A lysine projects from a helix at this site on the DNA-directed RNA polymerase subunit beta of Nocardia, offering both a positive charge and a long hydrocarbon stem. The binder is a nanobody, with residues numbered sequentially rather than by an antibody scheme. All structures and outcomes here are computed predictions, not measurements, and real binding may differ.

Target sequence, possibly a single domain: MGRIVARCGPVWAITMPAVLGHAVKVWMQNGGYKLGPILSHPRSKRWTFIIRPDVPDDVPLFAEMFRFNVSIMRDGATIGLPGPADRGTAFRAWIVRPDSHVRPSGWVIVRAIRDIAAAKRAHRRRAMAYA

Starting nanobody, the first working design: EVQLQASGGGFVQPGGSLRLSCAASGATSSYSTMGWFRQAPGKEREFVSAIPLSGPGLHYYADSVKGRFTISRDNSKNTVYLQMNSLRAEDTATYYCAWDFVYFSPDDFDYWGQGTQVTVSS

Predicted starting complex, target first:
Amino acid sequence: MGRIVARCGPVWAITMPAVLGHAVKVWMQNGGYKLGPILSHPRSKRWTFIIRPDVPDDVPLFAEMFRFNVSIMRDGATIGLPGPADRGTAFRAWIVRPDSHVRPSGWVIVRAIRDIAAAKRAHRRRAMAYA
Amino acid sequence: EVQLQASGGGFVQPGGSLRLSCAASGATSSYSTMGWFRQAPGKEREFVSAIPLSGPGLHYYADSVKGRFTISRDNSKNTVYLQMNSLRAEDTATYYCAWDFVYFSPDDFDYWGQGTQVTVSS
């Protein structure tokens, strides 16, 4: 079959739409945060950030993230990894390869998403004020 | 503050092709997405296609246009293009260019340009 999966335990993940994932990556780079591994899932157009297991079980937080189509993957969840059968643009690929022990806090990703969403709301208010 | 100038509409016979262009000015961001929507008389505006202006080469298409329309970008000109092939009568509409600070969904684009008319008729 050639499938490779990882089960969340010592690391967790946050998956989100790829366009948001790109914005989060840029936000982190601009803020001087080190990136952890980032995986692309082109068929669903999503990116998955590998993080430390430090996001609490907090229903309001999960509901907030869900509004942005963001899922926090904790113990027991599985992540499909790029395998030998993954080739071309339609298959899983590393945006940032796992070449070190660096894993960002999940709170850095949450903060990035909140900041990006706030910037969009402010931009939208300005756009509507001119309409 | 974002200004969008769409062009390239016209009259074409069924099976023909047109290329739309949309130039953006006034704002750019590392996250922004541009897209195309269309509205036929008596119908609601519908999503056609979108392309992020940076990052991975993602392309979004409505099911009704997949395989016939191709979206592309030229970042040196802040311009996106919609190549429309195999045109059909139901593609007749006013086509609108739109810009989004960060793309979450097709329902949520921030700025809109003037429309350009596409008419597909014998």

## Trial 1

Problem: What follows from P to Y at position 52 in CDR2, with Y to L at position 103 in CDR3?

Solution: Predicted binding is improved, and both mutations are kept. Where P52 grazes target V19, Y52 lies against target V19 and H22 and hydrogen-bonds to the histidine, a plausible gain. L103 meets V19 more lightly than Y103. Binder F104 and Y111 gain hydrogen bonds to target N69 and H123, respectively.

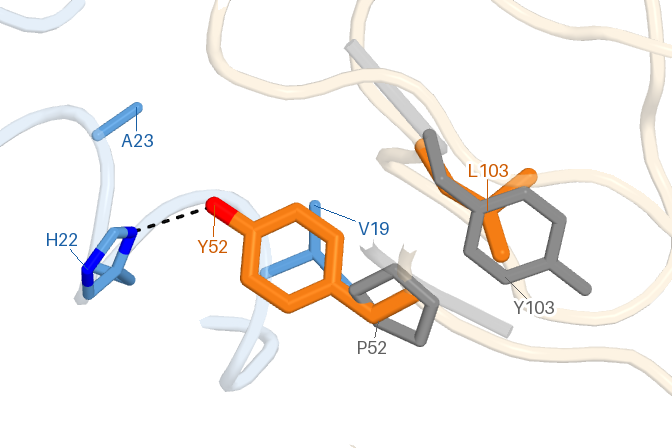
P to Y at position 52 and Y to L at position 103, with old side chains gray, new ones orange, and target V19, H22 and A23 blue. Only one of the repeated predictions is pictured each time, with dashes for its possible hydrogen bonds; the text counts only contacts that most of the models share.

## Trial 2

Problem: What about T to V at position 33 in CDR1 and F to W at position 101 in CDR3?

Solution: Predicted binding is much weaker, with no reliable pose. T33 only brushes target V19, while F101 nestles against target A119, K120 and H123. Tryptophan may be too bulky there, though either mutation could be responsible.

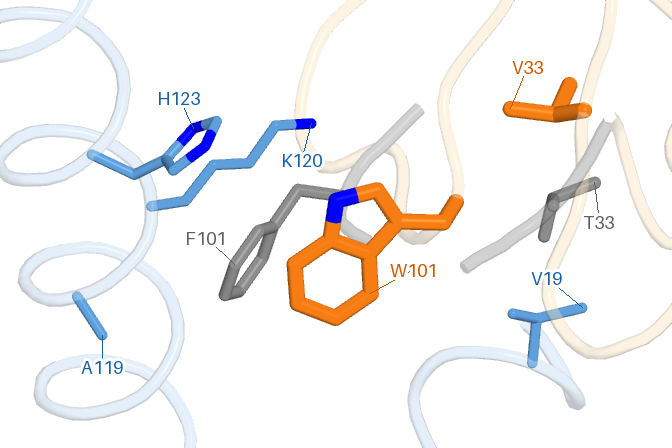
T to V at position 33 and F to W at position 101, near target V19, A119, K120 and H123.

## Trial 3

Problem: How do Y to F at position 52, F to Q at position 101 and F to M at position 104 fare?

Solution: They are expected to hurt greatly, leaving the binder's placement uncertain. In the working design, F104 in CDR3 sits among target L20, F68, A117 and K120. Removing two aromatic rings and the Y52 hydroxyl probably costs both packing and a hydrogen bond.

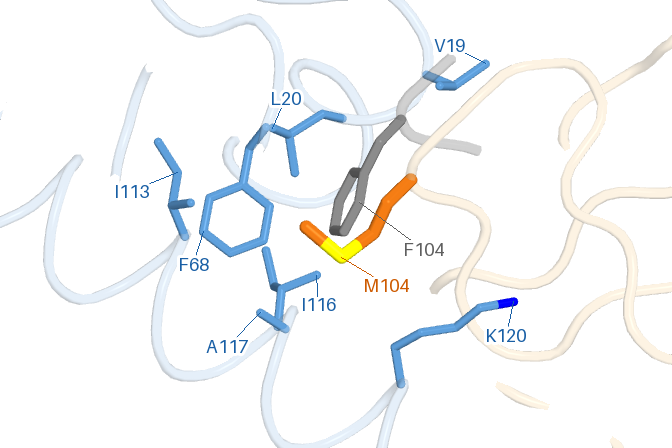
F to M at position 104, among target L20, F68, I116, A117 and K120.

## Trial 4

Problem: Within CDR3, what comes of L to S at position 103 and Y to L at position 111?

Solution: Predicted binding is sharply reduced, and no dependable complex emerges. L103 skims target P17, V19 and L20, while Y111 contacts target H123 and A127. Leucine cannot supply tyrosine's hydrogen bond to H123, and serine may suit the nonpolar patch poorly.

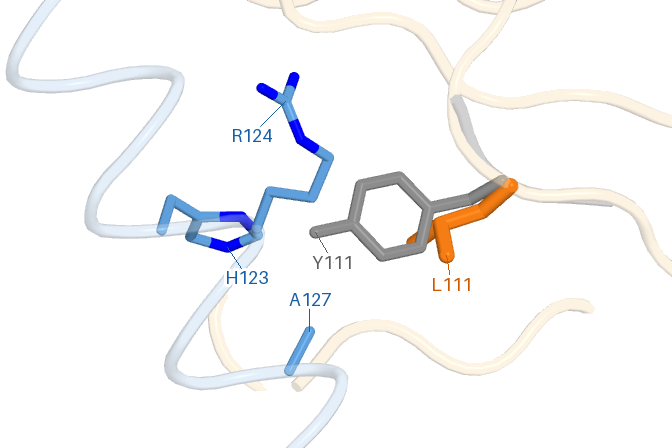
Y to L at position 111, laid onto the working design's pose beside target H123, R124 and A127.

## Trial 5

Problem: What happens with G to F at position 55 in CDR2 and D to N at position 108 in CDR3?

Solution: This is expected to be a stronger binder and becomes the working design. G55 hardly reaches target H22, whereas F55 rests on H22 and W47. D108 has no stable contact by now, and N108 just grazes target K120. Binder L58 trades target V19 for K45. The added packing may help, but neither mutation is tested alone.

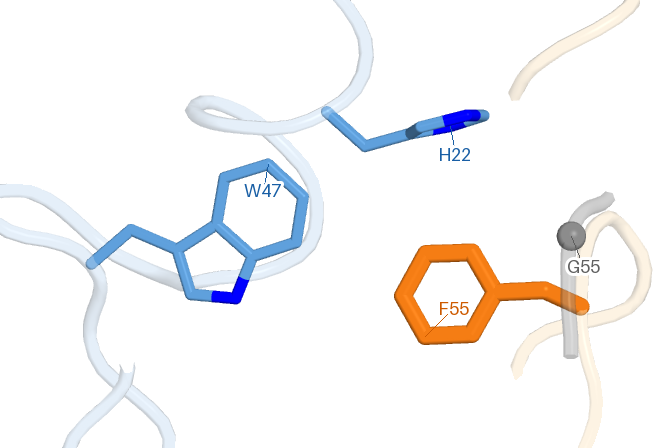
G to F at position 55, beside target H22 and W47.

## Trial 6

Problem: At the end of CDR3, what do F to W at position 109 and Y to H at position 111 do?

Solution: They are predicted to impair binding. W109 brushes target R124, where F109 has no lasting contact. H111 keeps a hydrogen bond to target H123 but loses tyrosine's bond to its backbone and the packing against H123 and A127. Binder N108 gains a hydrogen bond to R124, while L58 leaves target K45. Which mutation is costly remains unclear.

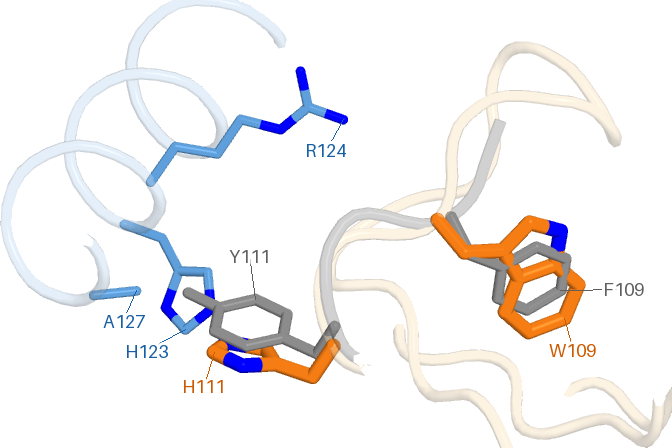
F to W at position 109 and Y to H at position 111, near target H123, R124 and A127.

## Trial 7

Problem: Where do F to A at position 55 and L to R at position 103 lead?

Solution: Predicted binding is far weaker, without a trustworthy pose. Alanine removes the ring lying on target H22 and W47. Arginine brings a charge toward nonpolar target V19 and L20, and near positive K120, a likely mismatch.

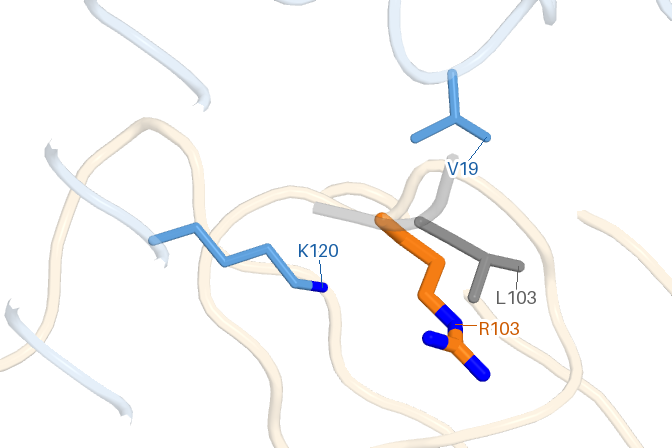
L to R at position 103, near target V19 and K120.

## Trial 8

Problem: What is the effect of V to S at position 102 in CDR3, with Y to L at position 111?

Solution: The pair is expected to hurt badly, and the pose becomes uncertain. V102 presses against target I116 and K120, with a backbone hydrogen bond to the lysine. Serine probably weakens that packing, while L111 again lacks a polar group for target H123.

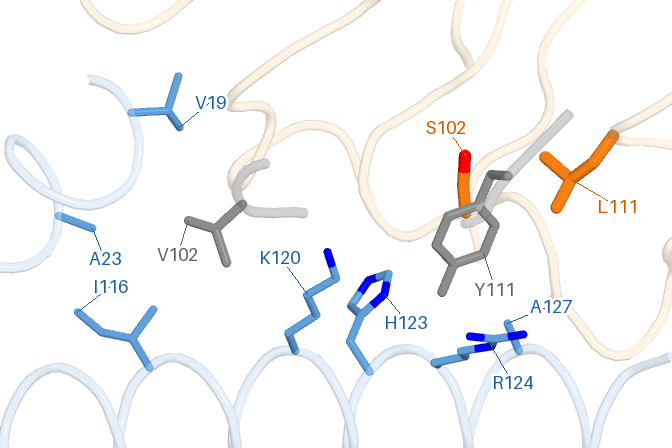
V to S at position 102 and Y to L at position 111, laid onto the working design's pose near target I116, K120 and H123.

## Trial 9

Problem: How about Y to F at position 52, F to V at position 104 and N to D at position 108?

Solution: Predicted binding is greatly reduced, and the pose shifts. F52 keeps its packing but loses the hydrogen bond to target H22. V104 retains target L20 and K120 but gives up F68, A117 and the backbone bond to N69. D108 gains a backbone bond to target K120 and a salt bridge to R124, apparently too little to compensate.

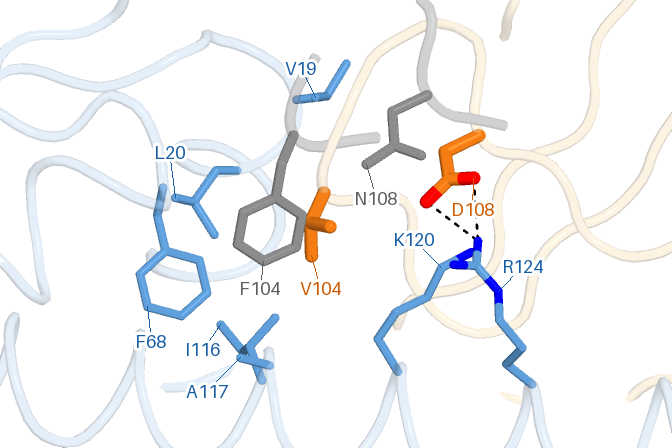
F to V at position 104 and N to D at position 108, near target L20, F68, K120 and R124.

## Trial 10

Problem: In CDR2, what results from Y to K at position 52 and F to G at position 55?

Solution: The variant is expected to be a much weaker binder and cannot be placed reliably. Both rings meeting target H22 disappear, and flexible, charged lysine is probably a poor substitute against target V19.

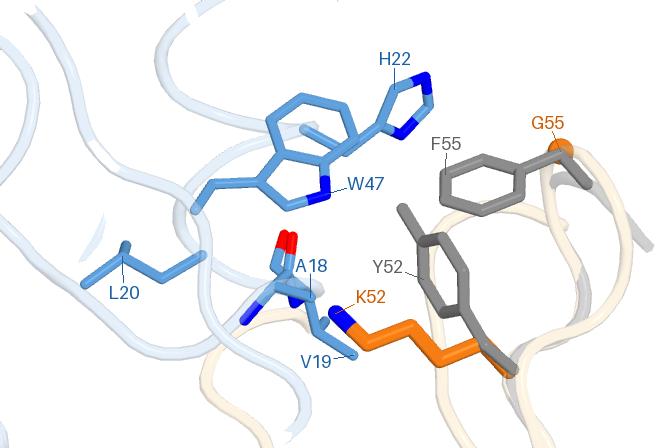
Y to K at position 52 and F to G at position 55, laid onto the working design's pose near target V19, H22 and W47.

## Trial 11

Problem: What do T to V at position 33, Y to R at position 52 and V to G at position 102 bring?

Solution: They are predicted to impair binding severely, with no convincing pose. Arginine replaces the ring on target V19 and H22, and glycine leaves no side chain for target I116 and K120. Lost packing on both helices is plausible, and the role of V33 is unresolved.

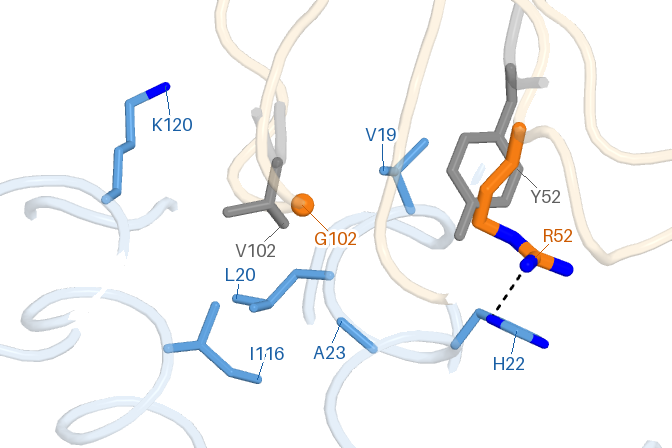
Y to R at position 52 and V to G at position 102, near target V19, H22, I116 and K120.

## Trial 12

Problem: How does the design take S to F at position 54, D to Y at position 100 and N to D at position 108?

Solution: Predicted binding is much weaker, and the arrangement is uncertain. S54 in CDR2 only skims target H22, whereas D100 in CDR3 forms a salt bridge with target K120. Tyrosine removes that charge, and F54 may add crowding.

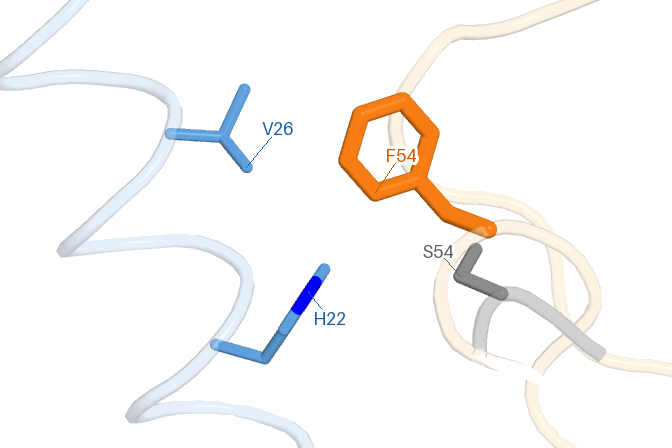
S to F at position 54, beside target H22 and V26.

## Trial 13

Problem: What about F to S at position 55 with D to E at position 100?

Solution: Predicted binding is strongly reduced. S55 loses the contacts with target H22 and W47. E100 keeps the salt bridge to target K120, but binder V102 stops packing against that lysine. The longer acid may disturb the loop's fit.

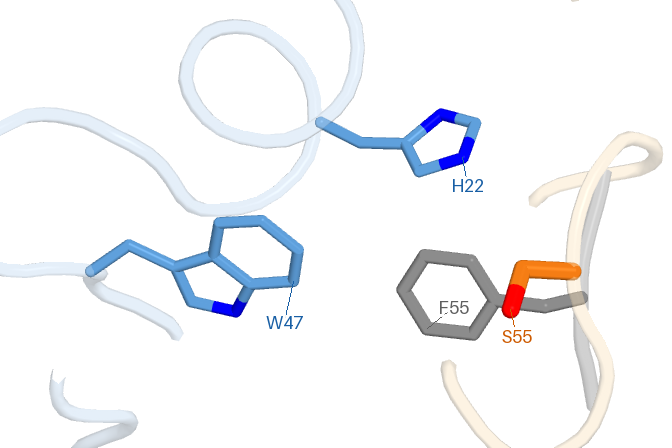
F to S at position 55, beside target H22 and W47.

## Trial 14

Problem: What follows from F to S at position 55, P to L at position 106 and Y to H at position 111?

Solution: Predicted binding is stronger, and all three join the working design. S55 merely brushes target H22, and H111 keeps just a hydrogen bond to target H123. Position 106 in CDR3 has no steady contact before or after, yet binder L103 now packs against target V19, and F104 reaches target I116.

Since S55 and H111 each appear in an earlier losing trial, replacing proline may be what helps, by letting the loop settle. The mutated residues' own contacts do not explain the gain.

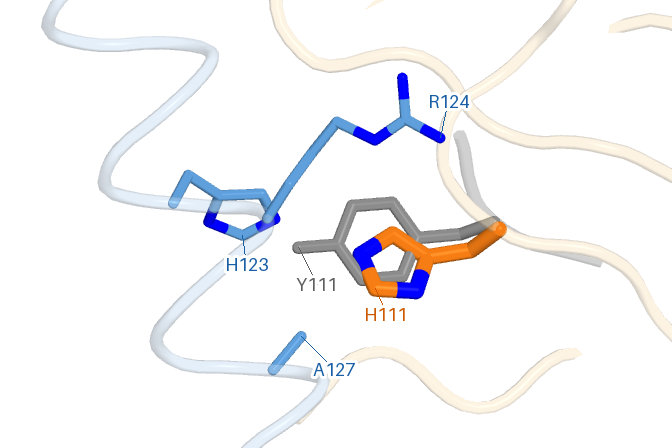
Y to H at position 111, near target H123, R124 and A127.

## Trial 15

Problem: How do Y to S at position 52, D to G at position 100 and F to L at position 101 fare?

Solution: They are expected to hurt greatly, with no reliable complex. They remove the ring on target V19, the salt bridge to K120, and the ring against A119, K120 and H123. Any of these losses could contribute.

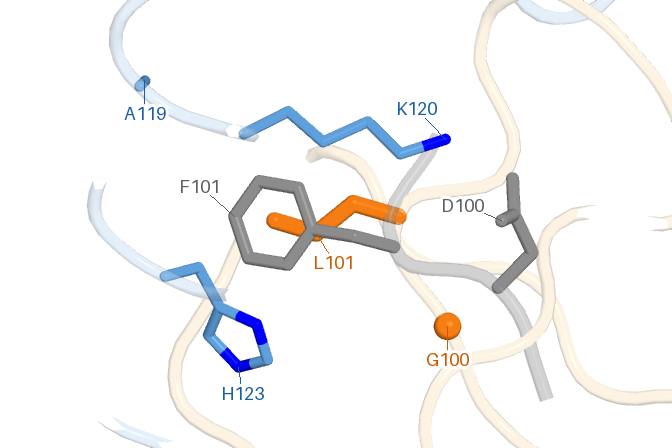
D to G at position 100 and F to L at position 101, near target A119, K120 and H123.

## What the target asks of a binder

The best design comes from trial 14 and is predicted to bind far more strongly than the start. It carries the new residues Y52, S55, L103, L106, N108 and H111.

Final sequence: EVQLQASGGGFVQPGGSLRLSCAASGATSSYSTMGWFRQAPGKEREFVSAIYLSSPGLHYYADSVKGRFTISRDNSKNTVYLQMNSLRAEDTATYYCAWDFVLFSLDNFDHWGQGTQVTVSS

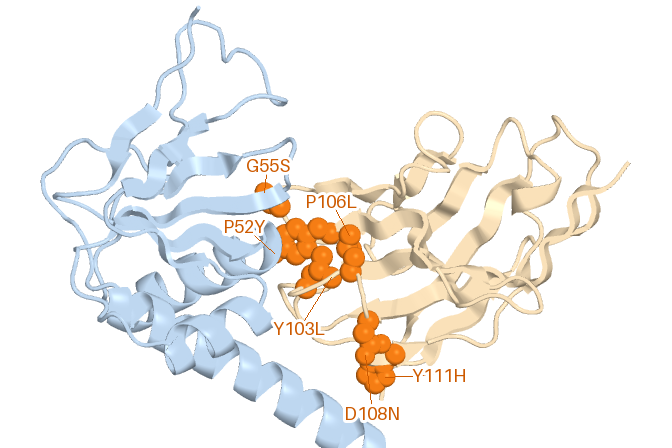
The whole final complex, with the target pale blue, the binder pale orange and side chains that differ from the start as orange spheres.

The predictions favor a CDR3 that surrounds target K120: a short acid at binder position 100, phenylalanines at 101 and 104, and a compact nonpolar residue at 102. Binder D110 adds salt bridges to target K120 and R124. On the other helix, they favor binder Y52, whose ring meets target V19 and whose hydroxyl can bond to H22, with binder L103 also covering V19. Binder position 111 appears to suit a hydrogen-bonding ring facing target H123, while position 55 can do without a ring in some contexts.

The predictions disfavor shrinking the side chains at binder positions 101, 102 and 104, placing positive charge at 52 or 103, lengthening or removing the acid at 100, and putting leucine at 111. Every trial combines mutations, so these preferences remain inferences.